# A nanobody against Streptococcus Cas2, mutant by mutant

The starting design was a 126-residue nanobody, modelled with all three CDRs against the C-terminal part of the CRISPR-associated protein Cas2 from Streptococcus.

Target: MKPYIICYDLNIPNQRYEDLYKAIESLGAYCKLQKSVWIIKTSKEPVQIYEILAKAIDKNDDIFIAELTDNYYGWSHKDNWEFLSNHIF

Starting nanobody: QVQLVESGGGPVEAGGSLRLSCAASGRNIKHYAFAWFRQAPGKEREFLSVLRWKSGTASIADSVKGRFTMSRDPAKITVYLQMNGLKPEDTAVYYCAATVGGLGPFPSLPELYDDWGQGTQVTVSS

In silico complex, binder last:
């Protein structure tokens, strides 16, 4: 299983965000790191991840998916760091 | 969380050198940052250096830059503080500390470190 970052910029009504959230959560372990940024762990490849998420967004919405290494740093809530360490990486 | 045990302290003459060791054990060591602090009697804990385990690269506080270096040995799961040119004002208890995750611009704040060793005394005679 591999860690991925998912970033999006959506032009959809807020009421449709729940469909996207459920689709992301269905992929495996997950951490919503920022408002439009998730870290997940899944056995799926990026194209497969996209196909699942695409059902919850419009074709004109921006979405980016990339595999991560465990070389990360920043400033965030401690619970995010603990979750990343214990469940993602 | 990780367990930390310092060693290598003791008396040393001014101008001398000493290497402190901090043996670490626990899960997910690779995701931790490790730091050295010291505390002289009646003073607050002073940040000396930080090393993020994954990269192995250390940052050293300006007050000891050029005299102290921090390093690690992956095989022994140990971090070191090499102290050269020791002065009587370096006399203190030296602590190893650790935390998981990013420290942003604040690696010097003791409250960001969750795990601490017992400390090892360094006494520099003049």
């Amino acid at each position: 299983m591999k860690p991925y970052i998912i970033c999006y910029d959506l032009n959809i009504p807020n009421q449709r965000y729940e469909d996207l959230y459920k689709a992301i959560e269905s992929l495996g372990a997950y951490c919503k790191l920022q408002k439009s940024v998730w870290i997940i762990k899944t056995s799926k490849e990026p194209v497969q991840i996209y196909e699942i998420l695409a059902k919850a967004i419009d074709k004109n919405d921006d979405i980016f998916i990339a595999e991560l290494t465990d070389n990360y740093y920043g400033w965030s809530h401690k619970d995010n760091w603990e979750f990343l360490s214990n469940h993602i990486f | 969380q990780v367990q930390l045990v310092e060693s290598g302290g003791g008396p040393v003459e001014a101008g001398g050198s000493l290497r402190l060791s901090c043996a670490a054990s626990g899960r997910n060591i690779k995701h931790y940052a490790f730091a050295w602090f010291r505390q002289a009697p009646g003073k607050e804990r002073e940040f000396l250096s930080v090393l993020r385990w994954k990269s192995g690269t250390a940052s050293i506080a300006d007050s000891v830059k050029g005299r102290f270096t921090m390093s690690r040995d992956p095989a022994k799961i140990t971090v070191y503080l090499q102290m050269n040119g020791l002065k009587p004002e370096d006399t203190a208890v030296y602590y190893c500390a650790a935390t998981v995750g990013g420290l942003g611009p604040f690696p010097s704040l003791p409250e960001l470190y969750d795990d601490w060793g017992q400390g090892t005394q360094v006494t520099v005679s003049s």

Numbering is sequential along each chain, with no antibody scheme. CDR1 and CDR2 met the target's loop residues Asp70 and Tyr73, and CDR1 also reached its helix at Ser85 and Asn86. CDR3 lay along the target's Tyr73, Gly74 and Trp75 and extended to the helical Lys78.

Every structure and verdict here came from computation, and no affinity was measured. Each mutant was built on the best design so far, called the baseline, and compared with it.

## CDR1, CDR2 and the CDR3 contact with Trp81

The first mutant combined N28S and G102F. The binder's Asn28 had hydrogen-bonded to the target's Asn86, while Gly102 only grazed target residues Tyr73, Gly74, Trp75 and Trp81. The pair was predicted to destabilize the complex, and no reliable pose emerged. A phenyl ring may have been too bulky at 102, though the two changes could not be separated.

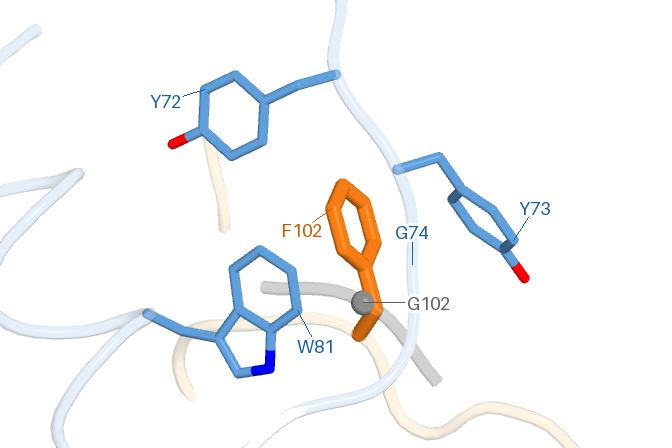
G102F beside target residues Tyr72, Tyr73, Gly74 and Trp81, with the old side chain gray, the new one orange and the target's residues blue. Here and below, any dashes link polar atoms that lie close in one sampled model; a bond that most other predictions lack is treated as absent in the text.

R52L and K54F changed CDR2, where Arg52 had rested on the target's Tyr73 and Lys54 had formed a salt bridge with its Asp70. Predicted binding strength shrank, and the model could not place the binder with confidence. Removing two positive charges near an aspartate was a plausible cause.

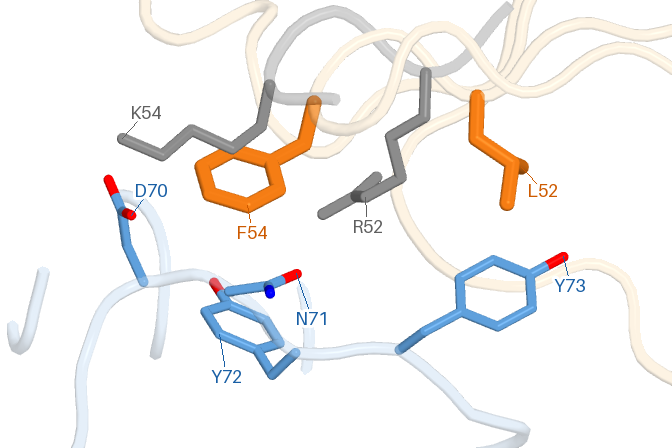
K54F and R52L with target residues Asp70, Asn71, Tyr72 and Tyr73.

V100I and G102P came next. Val100 had made a backbone hydrogen bond to the target's Lys78, and Gly102 had made only glancing contact. This binder was predicted to grip more firmly and became the baseline. Ile100 packed against the target's Lys78 and Glu82, while Pro102 nestled against Tyr72, Tyr73, Gly74 and Trp81, with a backbone hydrogen bond to Trp81. Proline's compact ring suits aromatic surfaces and may have stiffened the loop, although isoleucine could share the credit.

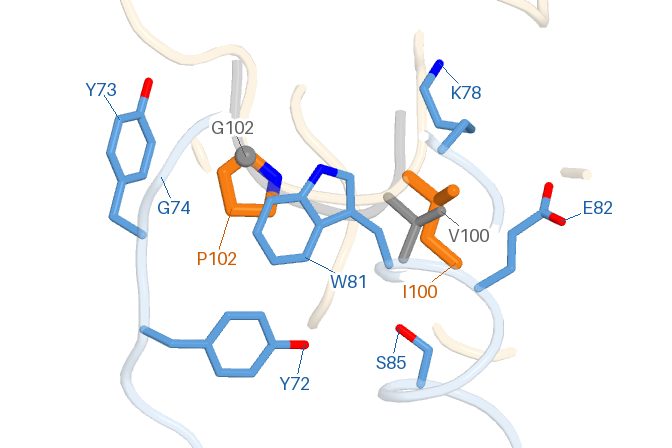
G102P and V100I among target residues Tyr72, Tyr73, Gly74, Lys78, Trp81, Glu82 and Ser85.

N28F and R52K replaced an asparagine touching the target's Ser85 and Asn86 and an arginine lying on its Tyr73. The mutant was expected to lose a great deal of affinity and had no convincing pose. Lysine kept the charge, so either the flat guanidinium group mattered or phenylalanine fitted poorly beside the polar helix residues.

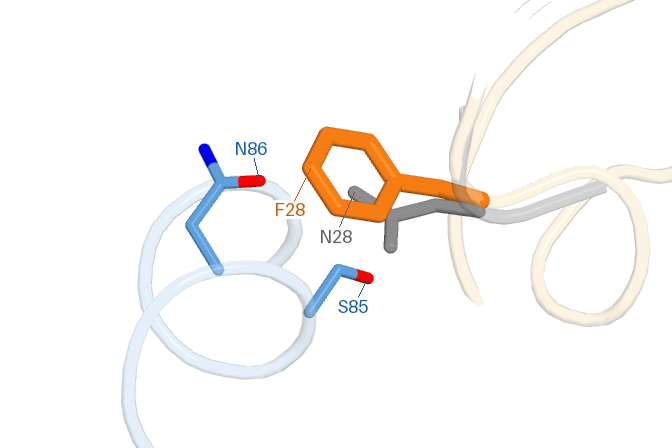
N28F, overlaid on the earlier design's pose, near target residues Ser85 and Asn86.

## CDR3 along the target's aromatic loop

G101P and G104S replaced two CDR3 glycines. Gly101 had brushed the target's Trp81, and Gly104 had hydrogen-bonded through its backbone to Tyr73 and Gly74. The prediction was a strongly destabilized complex, without a settled pose. Glycine permits close approaches and backbone angles that other residues resist, and the loop may have relied on that at either position.

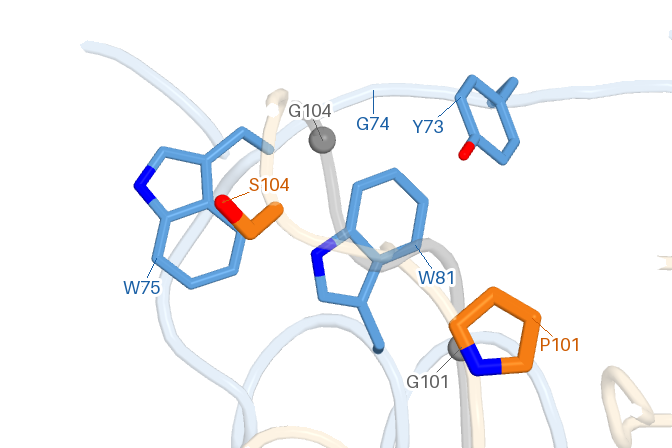
G104S and G101P with target residues Tyr73, Gly74, Trp75 and Trp81.

K30R and G104L altered the lysine paired with the target's Asp70 and that same backbone-bonded glycine. Computed binding strength fell sharply, and no dependable pose was found. Since arginine could in principle keep the salt bridge, leucine crowding the close backbone contact seemed the likelier problem.

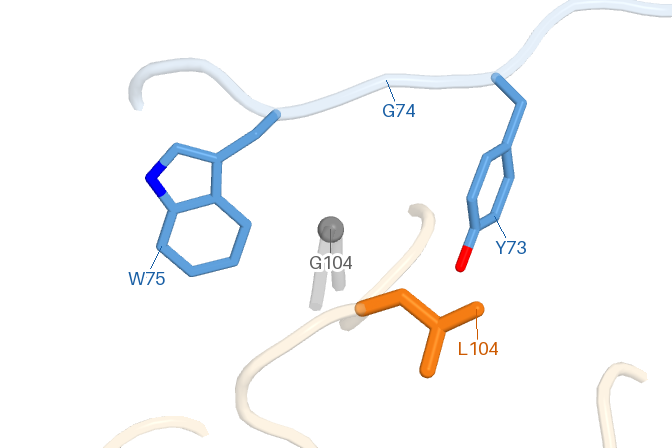
G104L beside target residues Tyr73, Gly74 and Trp75.

N28L, L103F and L112N went in together. Asn28 had touched the target's Ser85 and Asn86, Leu103 had skimmed its aromatic loop, and Leu112 had packed on Trp75 with a backbone hydrogen bond to Lys78. The modelled grip was much weaker, with the pose unresolved. Asparagine is a poor substitute for leucine against an indole ring, but any of the three changes could have contributed.

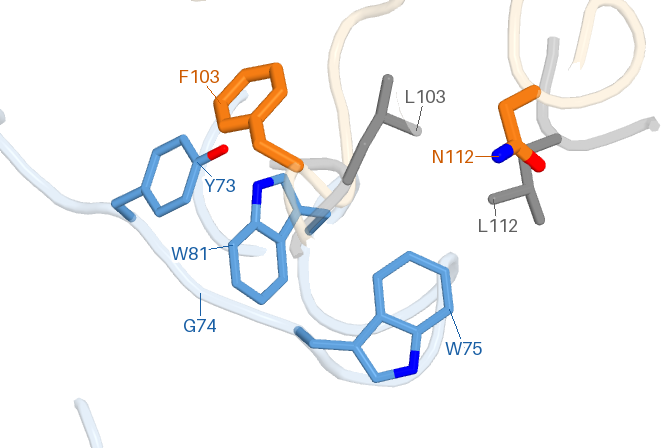
L103F and L112N near target residues Tyr73, Gly74, Trp75 and Trp81.

Another mutant paired A58T, at a position without steady target contact, with the reversions I100V and P102G. Ile100 had packed on the target's Lys78 and Glu82, and Pro102 on the aromatic patch around Trp81. It was predicted to lose affinity. Thr58 made no lasting contact, Val100 still reached Lys78 and Glu82, and Gly102 merely brushed the patch. The lost proline packing was the most evident explanation.

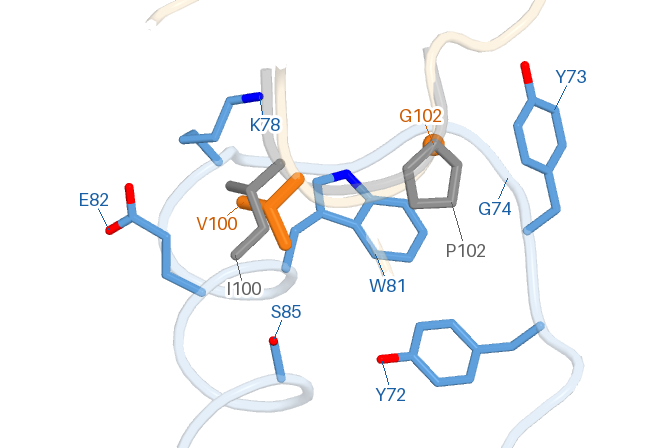
P102G and I100V with target residues Tyr72, Tyr73, Gly74, Lys78, Trp81, Glu82 and Ser85.

H31L and P102R changed that proline along with His31, which had hydrogen-bonded to the target's Asp70 and Ser85 and packed on Phe89. They were predicted to destabilize the complex severely, and left no trustworthy pose. Leucine could not reproduce histidine's side-chain hydrogen bonds, and arginine may have been too long for the proline's niche.

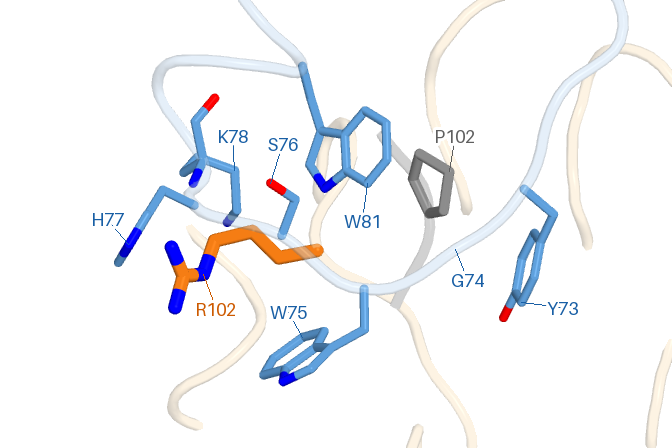
P102R, overlaid on the earlier design's pose, with target residues Tyr73 through Lys78 and Trp81.

## The surface around Asp70 and Tyr73

A33F and K54R changed an alanine with no steady target contact and the lysine salt-bridged to the target's Asp70. Predicted binding strength grew, and this mutant became the baseline. Phe33 packed on the target's Tyr73, and Arg54 kept the salt bridge. The binder's Arg52 traded its Tyr73 packing for a hydrogen bond to Asn71, while Gly101 gained a backbone hydrogen bond to Lys78. The new aromatic contact was an attractive explanation, though neither change was tested alone.

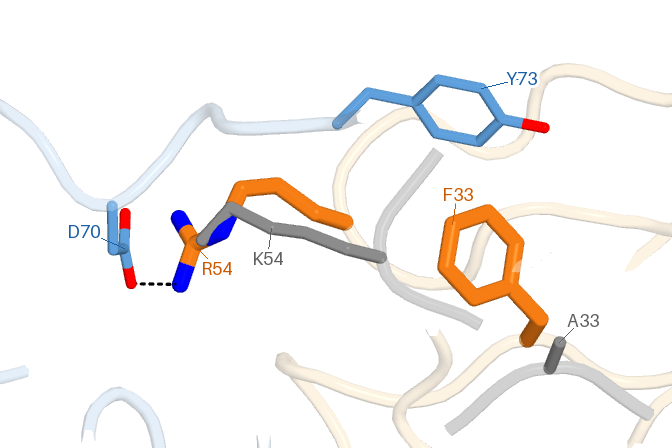
K54R and A33F with target residues Asp70 and Tyr73.

R52I, R54N and G101W followed. Arg52 had hydrogen-bonded to the target's Asn71 and the backbone of Tyr72, Arg54 had paired with Asp70, and Gly101 had bonded to Lys78. The resulting binder was predicted to hold far less firmly and could not be placed reliably. Losing both arginines probably hurt, and tryptophan may have overfilled the glycine's space.

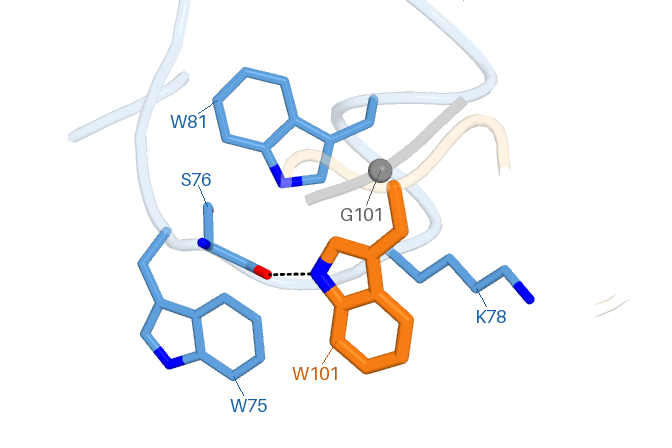
G101W beside target residues Trp75, Ser76, Lys78 and Trp81.

S55D and T57S changed two CDR2 residues that had no steady contact with the target. Expected affinity dropped steeply, and no credible pose remained. The contacts did not explain this result.

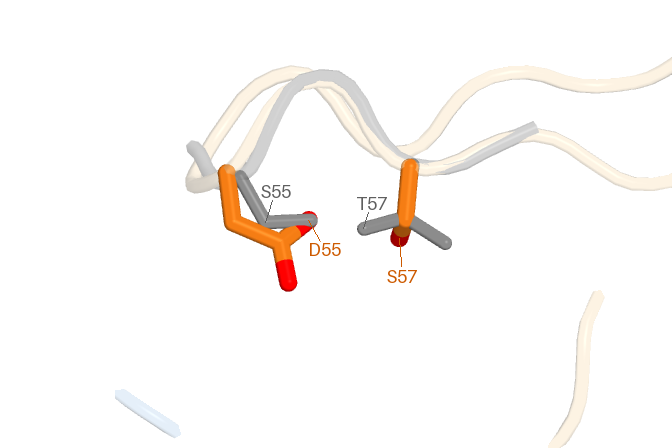
S55D and T57S, overlaid on the earlier design's pose, with no target residue close enough to draw.

F33Y, R54K and P102G altered the phenylalanine on the target's Tyr73, the arginine at its Asp70, and the proline then lying against its Trp75, Lys78 and Trp81. Together they were predicted to destabilize the complex. Tyr33 kept the packing and Lys54 the salt bridge, but Gly102 made only faint contact. That again suggested proline was valuable, without isolating it.

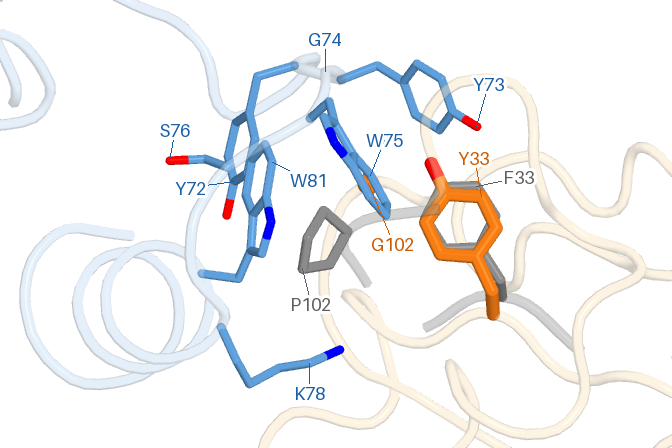
P102G and F33Y with target residues Tyr72 through Ser76, Lys78 and Trp81.

## CDR3 near Trp75 and Lys78, and the interface rim

G101D and L103M replaced the glycine bonded to the target's Lys78 and a leucine now resting on its Tyr73. Modelled binding strength shrank greatly, with no clear pose. Aspartate might have complemented the lysine, so the result hinted that space or backbone shape mattered more than charge at 101, although methionine could also have been responsible.

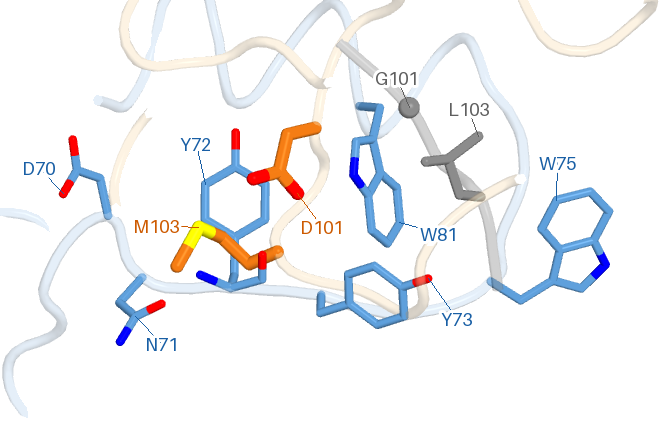
L103M and G101D, overlaid on the earlier design's pose, with target residues Asp70 through Tyr73, Trp75 and Trp81.

S55D, P110A and L112I were then combined. Of the old residues, only Leu112 had steadily touched the target, at Trp75. The predicted grip was about as firm as before, and the baseline stayed. Ile112 still packed on Trp75, apparently a fair hydrophobic substitute, while Asp55 and Ala110 made no steady contact. S55D was thus tolerated here, which pointed to T57S or the combination as the earlier trouble.

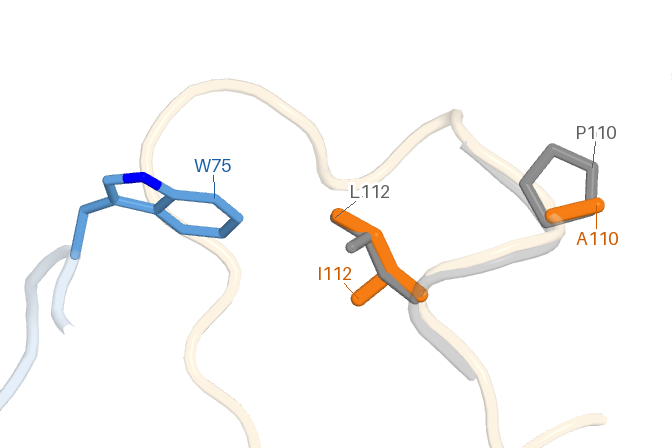
L112I and P110A with the target's Trp75.

G101K and F106W changed the glycine at the target's Lys78 and a phenylalanine packed on its Trp75. The mutant was expected to lose much of its affinity, and its pose was uncertain. Lysine may have been repelled by Lys78, but proline, tryptophan and aspartate at 101 had accompanied similar losses, favoring a general need for glycine. The larger ring at 106 remained another suspect.

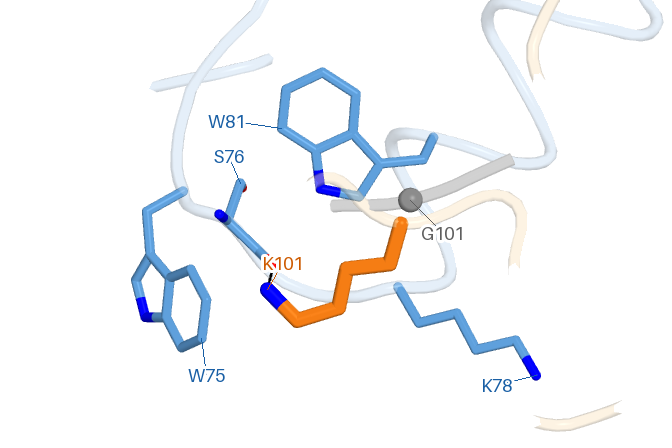
G101K near target residues Trp75, Ser76, Lys78 and Trp81.

N28S, S55D and P107Y came together. Asn28 by now only grazed the target's Ser85 and Asn86, and neither Ser55 nor Pro107 had steady contact. The trio was predicted to stabilize the complex and became the baseline. Ser28 and Asp55 made no lasting contact, and Tyr107 just brushed the target's Tyr73. Elsewhere, His31 gained packing on Asp70 but lost it on Phe89, and Arg54 added a hydrogen bond to Asp70's backbone. These small shifts did not clearly explain the gain. Serine's acceptability at 28 did cast more suspicion on G102F in the first mutant.

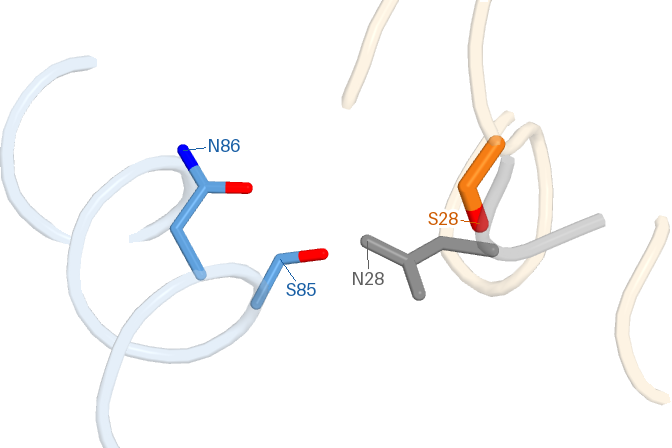
N28S beside target residues Ser85 and Asn86.

T99Q and G104F replaced a threonine hydrogen-bonded to the target's Lys78 and the glycine bonded to its Tyr73 and Gly74. Predicted binding strength fell heavily, and no pose could be trusted. As with serine and leucine, a side chain at 104 may have disrupted the backbone pairing, though a partner change was present each time.

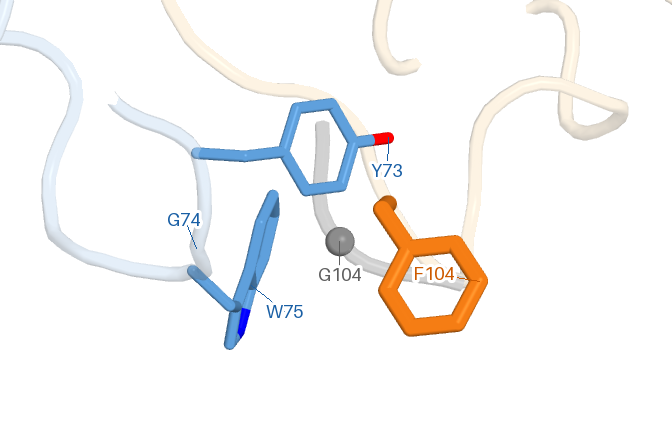
G104F, overlaid on the earlier design's pose, with target residues Tyr73, Gly74 and Trp75.

## What this target wants from a binder

The best design carried N28S, A33F, K54R, S55D, V100I, G102P and P107Y. Its predicted binding was far better than the start's, with moderate confidence in the modelled interface.

Final nanobody: QVQLVESGGGPVEAGGSLRLSCAASGRSIKHYFFAWFRQAPGKEREFLSVLRWRDGTASIADSVKGRFTMSRDPAKITVYLQMNGLKPEDTAVYYCAATIGPLGPFYSLPELYDDWGQGTQVTVSS

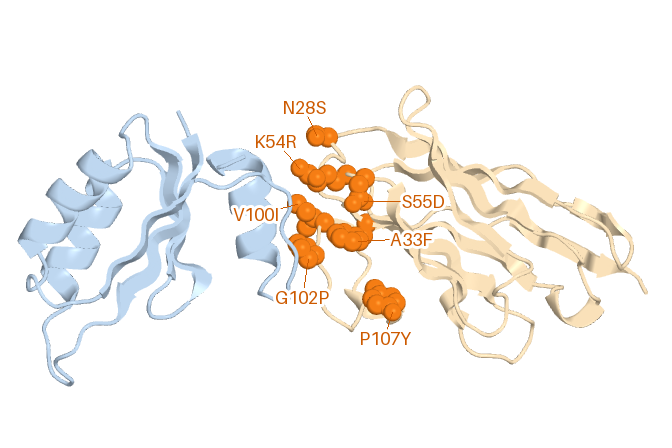
The whole final complex, with the target pale blue, the binder pale orange and side chains that differ from the start as orange spheres.

The predictions favored positive and hydrogen-bonding side chains around the target's Asp70 and Asn71, supplied by the binder's Lys30, His31, Arg52 and Arg54. On the helix, the target's Lys78 paired with the binder's Thr99 and Asp114, and its Glu82 with Arg27.

Against the target's aromatic residues, they favored closely fitted hydrophobic groups: Phe33 on Tyr73, Pro102 between the loop and Trp81, Ile100 on Trp81 and Glu82, and Phe106 plus leucine or isoleucine at 112 on Trp75. They also favored keeping the binder's Gly101 and Gly104, the latter pairing its backbone with the target's Gly74.

Because changes always came in groups, these preferences remained inferences. The predictions argued against replacing either glycine, putting a large side chain at 102, or stripping the positive charges from 52 and 54.